# A helical minibinder against a Guillardia theta methylase

The binder covers a largely helical, hydrophobic surface on 2-methoxy-6-polyprenyl-1,4-benzoquinol methylase from Guillardia theta. Aromatic and aliphatic side chains make up most of this surface, with polar and basic residues along one side.

Target sequence: MFDAIAPRYDVINTALSLGMHSLWRRKMVSSLELKPGFKVLDLGTGTADVALAIAKELAKQGGSKNIGKEAVIGLDPSQNMLSHGRKKVHKAGFSDKAVKLIHGDALNLTASFAEEANFDAVTMAFAIRNIPDRLRVLQEIFKVLKHGGKVAILELGEPTFAPARWFVRYCVPFIGSLLSGGARREYEHLEKSVMAFDSKRFAQQISDAGFQLQSITAMNFGSVNLFVATKAEAA

Starting binder, 79 residues: SKKKELKKLVKKIRFLIPVHVFFFLLYFFNFLKDYFDSGDDDDDDELFEDVKEIIRNYIRGLKALIKVLKEVEKEAEEA

Co-folded model of the target and the binder:
Amino acid sequence: MFDAIAPRYDVINTALSLGMHSLWRRKMVSSLELKPGFKVLDLGTGTADVALAIAKELAKQGGSKNIGKEAVIGLDPSQNMLSHGRKKVHKAGFSDKAVKLIHGDALNLTASFAEEANFDAVTMAFAIRNIPDRLRVLQEIFKVLKHGGKVAILELGEPTFAPARWFVRYCVPFIGSLLSGGARREYEHLEKSVMAFDSKRFAQQISDAGFQLQSITAMNFGSVNLFVATKAEAA
Amino acid sequence: SKKKELKKLVKKIRFLIPVHVFFFLLYFFNFLKDYFDSGDDDDDDELFEDVKEIIRNYIRGLKALIKVLKEVEKEAEEA
């Protein structure tokens, strides 16, 4: 389903986010404190919006779009999403060797990367809520992250402000249905997955995977939350 | 009937548009409040670029909703 509608998904996401999604993405990238030479993994990369934001920040820090081989790796299970993402990478002026989009599964990163893969940072935006075994994903991230490295996870949440909660519960599925041409059940599933996602339990799972949780930043009355955590320095 | 159902849909979308605008304004002013409360206001050029991007994106999403409204209105007339 999502493979077939990838081009329309960007417009739908823009309407659903009320235009705010680029700000949330900027906050996520900023939290990584990127430096020239960093190697970054973006999980659930989709059409590569976060991967490109990371690449652009690395280019800014280093003064050149030559950010190094595999400076950003985006991983997603949808080949259609990746195909569109590769076009966006090329259009943005980055080498497909520097911003490399690969097919893979966040539940088994060892199938995609050698054990010596050591990323400086890992990101995951708007994907973790749809993965039942969230602790397993976090454990996989822990394995591929350098000591001292950061993971940043951006996810929808249940707003604390009742009118915003009403908007997310009732208006968002309706908007999604209208703009997708009738994929209402998929957007109703989205709302149920947001309601089922317990941010406090997720924060505990981050700690259970071995991370030191640095912050949880609530944005737009808690409708979006940014979780930032570190893999402790080697003693 | 098909016409009756399409007219109900038109009414729902017409109601949705101002609700969409209201929540945009709510989120937009919340963003501004967070910016000024943070004390990190040394880079007003970045604020200005963020504001431009947010408004541009919002208008794009709103135009998509208005386009759907017009399409449904046309179908309701033809039914």
């Amino acid at each position: 389903m999502f493979d077939a509608i990838a081009p329309r998904y960007d417009v739908i996401n823009t309407a659903l986010s009320l235009g705010m999604h680029s700000l949330w993405r900027r906050k996520m990238v900023s939290s990584l404190e990127l430096k020239p030479g960093f190697k970054v993994l973006d999980l659930g990369t989709g059409t590569a919006d976060v991967a490109l934001a990371i690449a652009k920040e690395l280019a800014k820090q280093g003064g050149s779009k030559n950010i190094g081989k595999e400076a950003v790796i985006g991983l997603d299970p949808s080949q259609n999403m990746l195909s569109h993402g590769r076009k966006k990478v090329h259009k943005a002026g980055f080498s497909d060797k520097a911003v490399k989009l690969i097919h893979g599964d966040a539940l088994n990163l060892t199938a995609s990367f050698a054990e010596e893969a050591n990323f400086d940072a890992v990101t995951m935006a708007f994907a973790i809520r749809n993965i039942p075994d969230r602790l397993r994903v976090l454990q996989e991230i822990f394995k591929v992250l350098k000591h001292g490295g950061k993971v940043a996870i951006l996810e929808l949440g249940e707003p604390t402000f009742a009118p915003a909660r009403w908007f997310v519960r009732y208006c968002v599925p309706f908007i999604g249905s209208l703009l997708s041409g009738g994929a209402r059940r998929e957007y109703e599933h989205l709302e149920k997955s947001v309601m089922a996602f317990d941010s406090k339990r997720f924060a505990q799972q981050i700690s259970d995977a071995g991370f030191q949780l640095q912050s949880i930043t609530a944005m737009n009355f808690g409708s979006v939350n940014l979780f930032v955590a570190t893999k402790a320095e080697a003693a | 009937s098909k016409k009756k159902e399409l007219k109900k849909l038109v009414k729902k979308i017409r109601f949705l548009i101002p609700v969409h605008v209201f929540f945009f304004l709510l989120y937009f002013f919340n963003f501004l409040k967070d910016y000024f409360d943070s004390g990190d206001d040394d880079d007003d050029d970045e604020l200005f670029e963020d504001v431009k991007e947010i408004i541009r994106n919002y208008i794009r999403g709103l135009k998509a909703l208005i386009k759907v409204l017009k399409e449904v209105e046309k179908e309701a007339e033809e039914a």

The binder's first helix lies across target residues including Leu18, Phe167, Phe174 and Phe221. Its second runs past the target's Arg26, Ser22 and Thr14 toward Leu178 and Leu179. All structures and outcomes here are computed, not measured by experiment. Mutations are always in the binder, and each variant is built on and compared with the current lead, initially the starting design.

## N30Y and E53Y

For N30Y with E53Y, the predicted call is reduced binding. Tyr30 keeps the asparagine's contact with target Phe221 and adds Asn220. Tyr53 still touches target Ser22, but gives up the glutamate's hydrogen bond to it and its salt bridge with Arg26. Those polar losses may outweigh the extra packing, and neither mutation is kept.

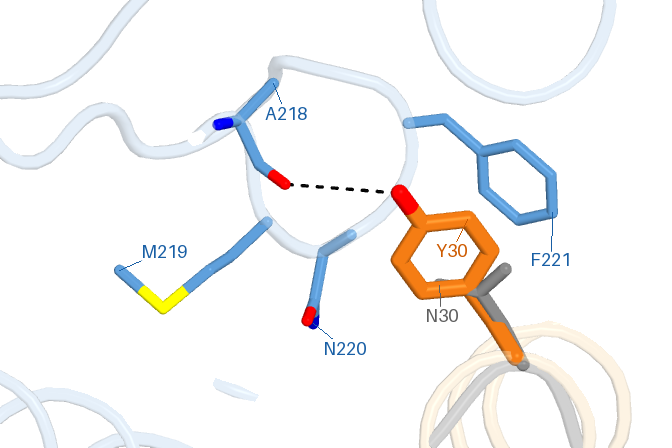
N30Y beside target Asn220 and Phe221, with the old side chain in gray, the new one in orange and target residues in blue. The close-ups each come from a single predicted structure, whose polar contacts are dashed; a bond that most other predictions lack is treated as absent in the text.

## H20Y and N30D

The model estimates that H20Y with N30D boosts binding. Tyr20 preserves the histidine's hydrogen bond to the backbone of target Ala15 and its contact with Leu18, and now also packs against Ala15 and Ile175. Asp30 meets target Phe221 as the asparagine did, while binder Tyr58 loses Leu18. A longer ring filling hydrophobic space is a plausible explanation, though the mutations are not separated. Both enter the current lead.

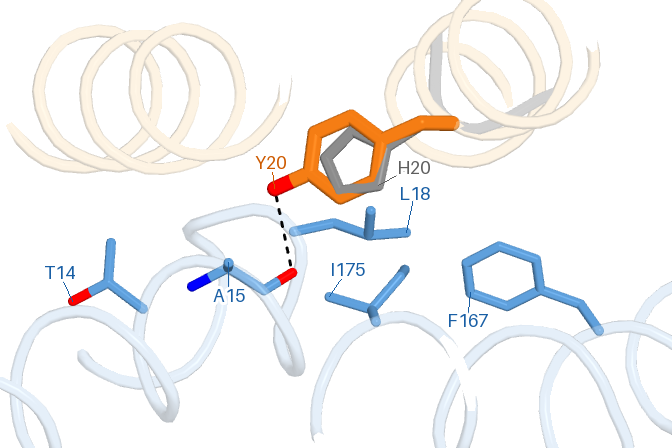
H20Y with target Ala15, Leu18 and Ile175.

## D50L and R60I

With D50L and R60I installed, the design is expected to be a superior binder. Leu50 trades the aspartate's salt bridge with target Arg26 for packing against that arginine and Leu23. Ile60 settles against target Thr14, which Arg60 only grazes in the current lead. Binder Glu53 gains a salt bridge with target Arg25, while binder Ile54 loses Met20. Nonpolar packing seems to suit these sites, and both mutations are carried forward.

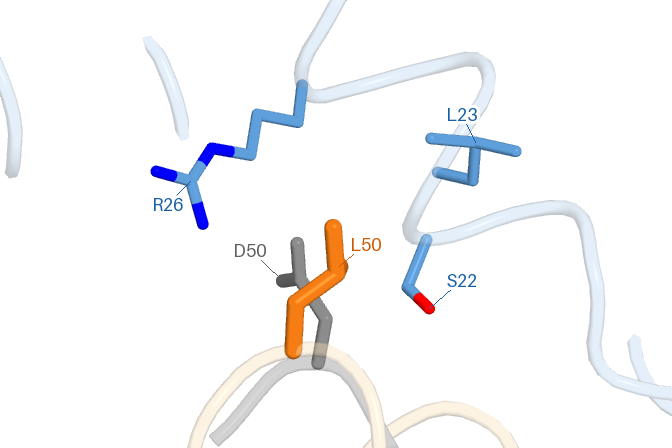
D50L with target Ser22, Leu23 and Arg26.

## V19A and V68I

The prediction for V19A with V68I is weaker binding. Alanine hardly reaches target Trp166 and Phe167, both of which Val19 contacts. Ile68, although larger than valine, only brushes target Leu178 and Leu179. Binder Ile13 and Phe15 gain contacts, but apparently too little to offset looser packing at the mutated sites. The current lead stands.

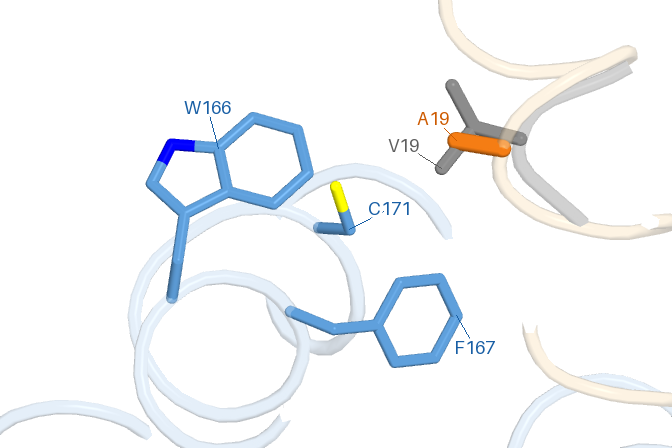
V19A beside target Trp166 and Phe167.

## K52E and N57D

By the model's estimate, K52E with N57D leaves binding about the same. Position 52 has no persistent target contact with either charge. Asp57 stays against target Thr14 and Gly19 and forms hydrogen bonds to His21 and Ser22, while the bridge from binder Glu53 to Arg25 disappears. The gains and loss may cancel, and the pair is not adopted.

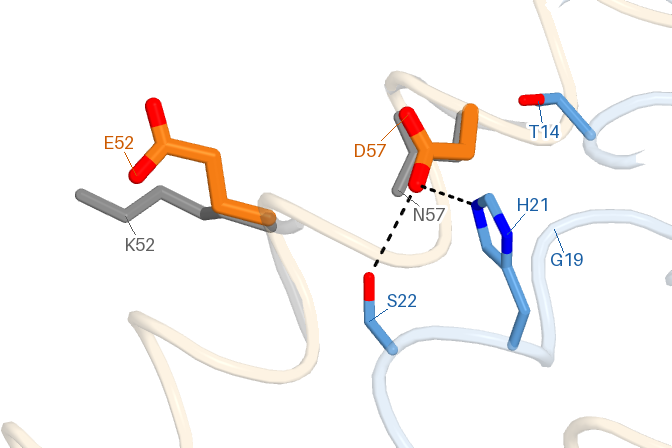
The N57D and K52E variant, with target Thr14, Gly19, His21 and Ser22.

## D42F and N57D

Carrying D42F and N57D, the design should prove a roughly equivalent binder. Loop position 42 stays clear of the target, so the phenylalanine adds no packing. Asp57 again hydrogen bonds to target His21, while binder Glu46 and Glu53 lose their salt bridges and Glu53 leaves Ser22. Aspartate thus looks tolerated at 57 in both backgrounds, but the current lead is unchanged.

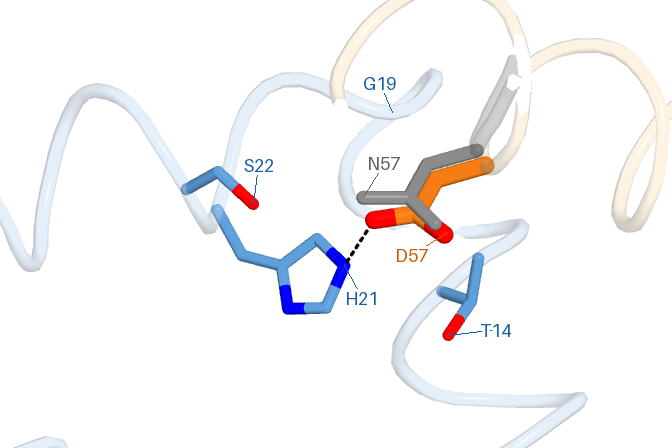
N57D among target Thr14, Gly19, His21 and Ser22.

## L9F and D30L

For L9F with D30L, the forecast is reduced binding. Phe9 extends the leucine's contact with target Phe174 to Leu178, Leu30 meets Phe221 as the aspartate did, and binder Ile54 regains target Met20. These contacts do not explain the decline. Both mutations are dropped.

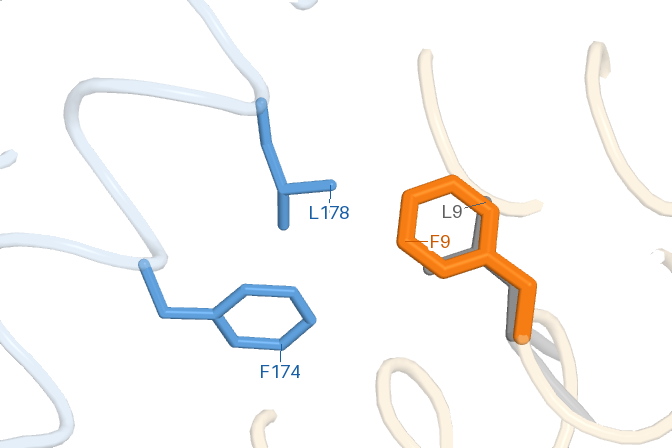
L9F beside target Phe174 and Leu178.

## N57Y and V68L

The model suggests that N57Y with V68L diminishes binding. Tyr57 touches the same target residues as asparagine, Thr14, Gly19 and His21, and Leu68 retains Leu178. Elsewhere, binder Leu65 loses target Ile175 and Glu53 loses Arg25. The bulkier side chains find no new partners and may disturb the seating of the second helix, so neither is retained.

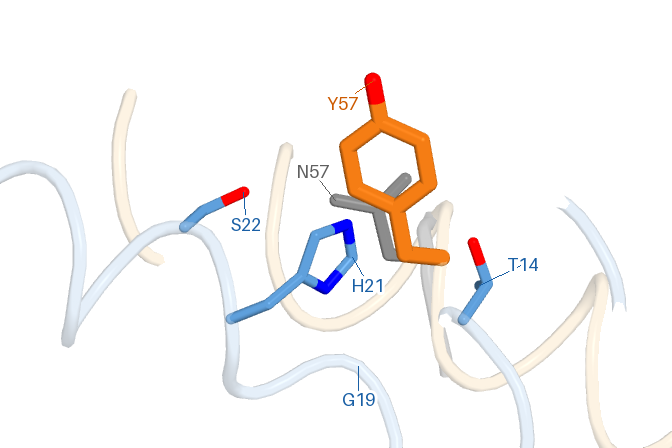
N57Y with target Thr14, Gly19, His21 and Ser22.

## F31Y and L50M

With F31Y and L50M in place, predicted binding is essentially unchanged. Tyr31 rests against target Leu23 as the phenylalanine does. Met50 keeps the leucine's contacts with target Leu23 and Arg26 and adds Ser22, while the Glu53 salt bridge is lost. Both conservative swaps appear to preserve the packing, and the current lead remains.

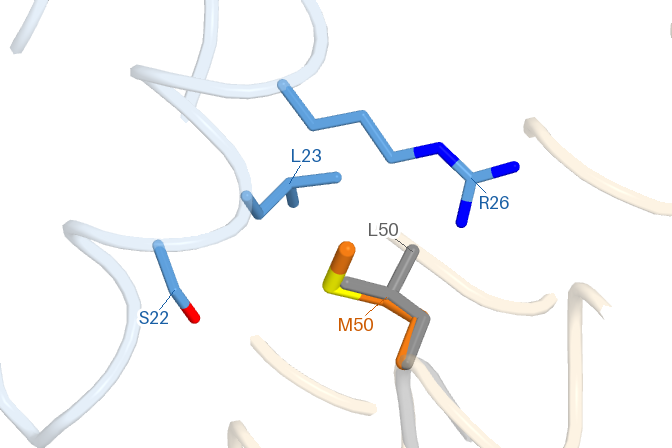
L50M beside target Ser22, Leu23 and Arg26.

## L9F and N57S

The computed verdict on L9F with N57S is weaker binding. Phe9 again reaches target Leu178 as well as Phe174. The short Ser57 keeps only target Gly19, giving up Thr14 and His21, and binder Phe24 and Glu53 lose Leu18 and Arg25, respectively. Serine may underfill the site, but L9F appears in both this setback and an earlier one, so the cause is unresolved. Neither is kept.

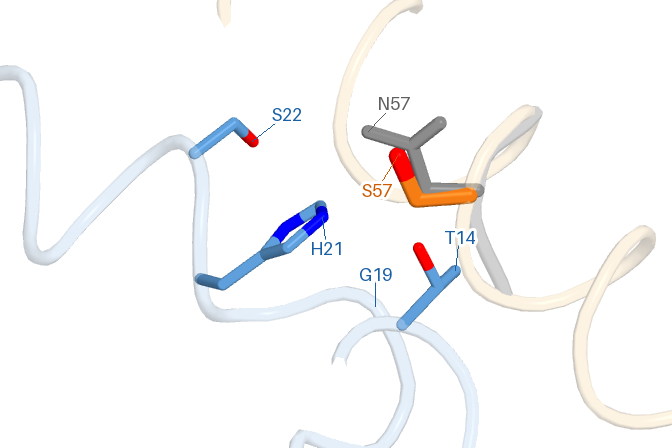
N57S with target Thr14, Gly19, His21 and Ser22.

## L26H and L65T

The model estimates that L26H with L65T sharply diminishes binding. His26 still meets target Phe221, but with a more polar side chain than leucine. Thr65 loses target Ile175 and scarcely reaches Leu179, both partners of Leu65. Weakening hydrophobic contacts at two separate sites probably accounts for the large drop, and the variant is set aside.

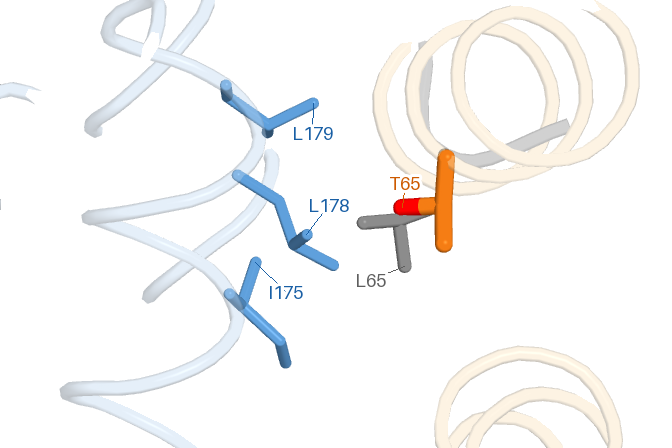
L65T beside target Ile175, Leu178 and Leu179.

## I54L and A64D

With I54L and A64D introduced, the design is expected to be an inferior binder. Leu54 packs against target Met20 and Leu23, which the isoleucine only skims. Asp64, however, loosens the alanine's contact with target Leu179 and puts a charge beside that leucine, the likelier liability. Binder Phe24 also loses Leu18, and Glu53 its salt bridge. The current lead stays.

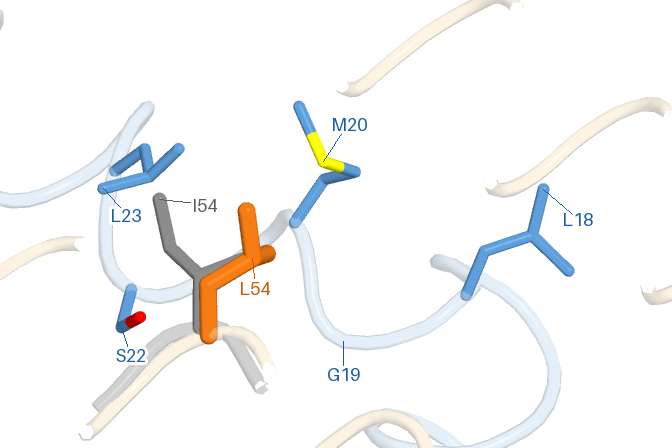
I54L near target Met20 and Leu23.

## L16K and I54V

For L16K with I54V, the predicted call is much weaker binding. Leu16 sits among target Cys171, Phe174 and Ile175; lysine loses Ile175 and brings a charge into this nonpolar patch. Val54 gains contact with target Leu23, and the Glu53 bridge is again absent. The cost of pulling a lysine away from water is the likeliest cause, though it is not isolated. Neither mutation goes forward.

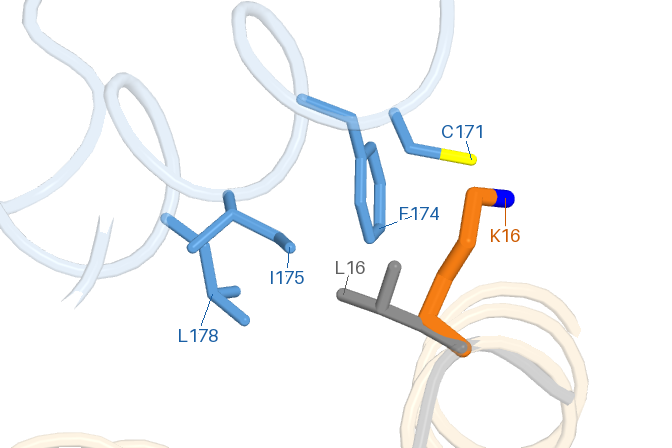
L16K among target Cys171, Phe174, Ile175 and Leu178.

## F15Y and F23Y

In the model, F15Y with F23Y lowers binding. Tyr15 loses the phenylalanine's faint contact with target Trp166. Tyr23 keeps target Pro163 and Phe167, exchanges Ala164 for Leu18, and hydrogen bonds to the Pro163 backbone. Meanwhile, binder Val19 loses Trp166 and Phe167, and binder Leu16 loses Cys171. The new bond may come at the expense of neighboring packing, and the pair is dropped.

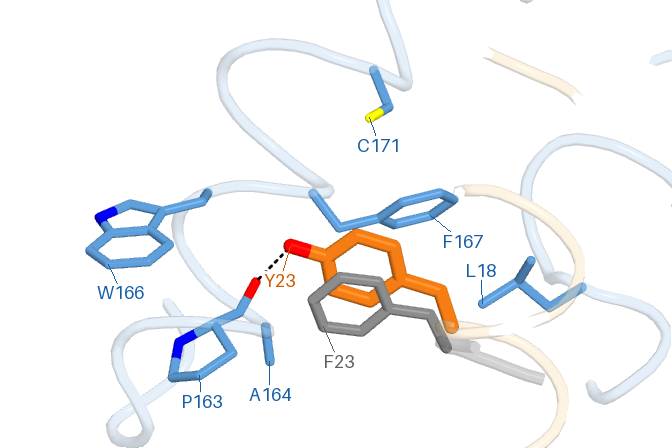
F23Y with target Leu18, Pro163, Ala164 and Phe167.

## L16I and A64L

With L16I and A64L installed, the design should bind about as well as the current lead. Ile16 keeps target Cys171, Phe174 and Ile175, and Leu64 keeps Leu179. Binder Phe15 gains Trp166, while binder Tyr20, Ile60 and Leu65 each lose some packing. Set beside the lysine and aspartate variants, this suggests that nonpolar character matters more here than exact shape. The current lead is retained.

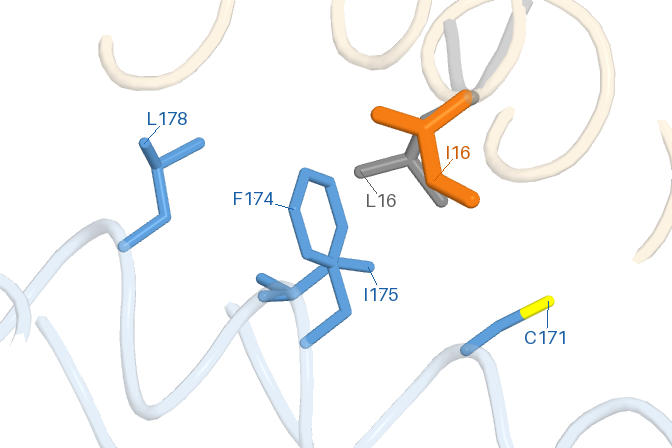
L16I with target Cys171, Phe174, Ile175 and Leu178.

## F24W and I60Q

The prediction for F24W with I60Q is reduced binding. Trp24 keeps the phenylalanine's contact with target Leu18, hydrogen bonds to its backbone and reaches Met20. Gln60 only grazes target Thr14, much as arginine did, and the Glu53 bridge is lost. Giving up the isoleucine's packing may outweigh the tryptophan's gains, although the larger ring could carry its own cost. Neither is adopted.

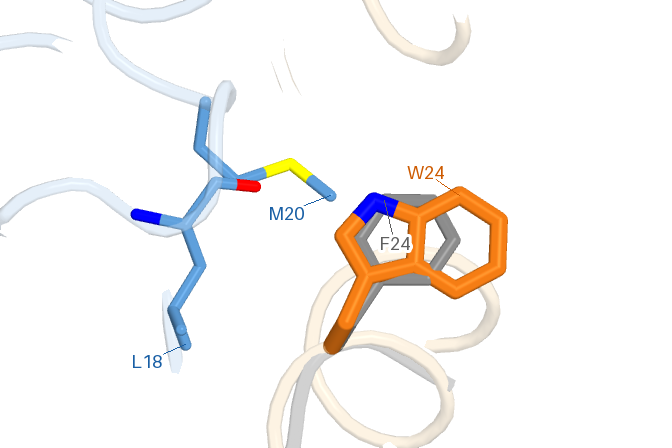
F24W beside target Leu18 and Met20.

## What this target wants from a binder

The best design overall carries H20Y, N30D, D50L and R60I. It is predicted to bind far better than the start, with a confidently modelled interface.

Final binder: SKKKELKKLVKKIRFLIPVYVFFFLLYFFDFLKDYFDSGDDDDDDELFELVKEIIRNYIIGLKALIKVLKEVEKEAEEA

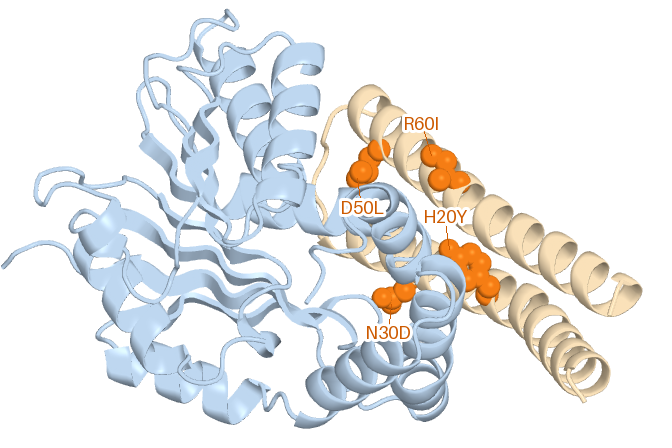
The final complex, with the target in pale blue, the binder in pale orange and side chains that differ from the start as orange spheres.

Every variant pairs mutations, so preferences at single positions are inferences. On the first helix, the predictions favor leucine or isoleucine at 16 against target Cys171, Phe174 and Ile175, valine at 19 against Trp166 and Phe167, and tyrosine at 20, which combines packing with a hydrogen bond to the Ala15 backbone. Binder Phe23, Phe24, Leu26, Tyr27 and Phe31 continue this hydrophobic face. Position 30 fares best as a small polar residue, and position 9 as leucine.

On the second helix, they favor leucine or methionine at 50 against target Leu23 and Arg26, asparagine or aspartate at 57 beside His21, and isoleucine at 60 against Thr14. Nonpolar residues at 64, 65 and 68 cover target Leu178 and Leu179, with valine preferred at 68. Glutamate looks worth keeping at 53, although its bridge to Arg25 can vanish with little predicted effect.

The predictions argue against charge at 16 or 64, polar replacements at 26 and 65, and trimming position 19. Extra bulk or a new hydrogen bond is no guarantee of improvement, particularly when the surrounding hydrophobic packing loosens.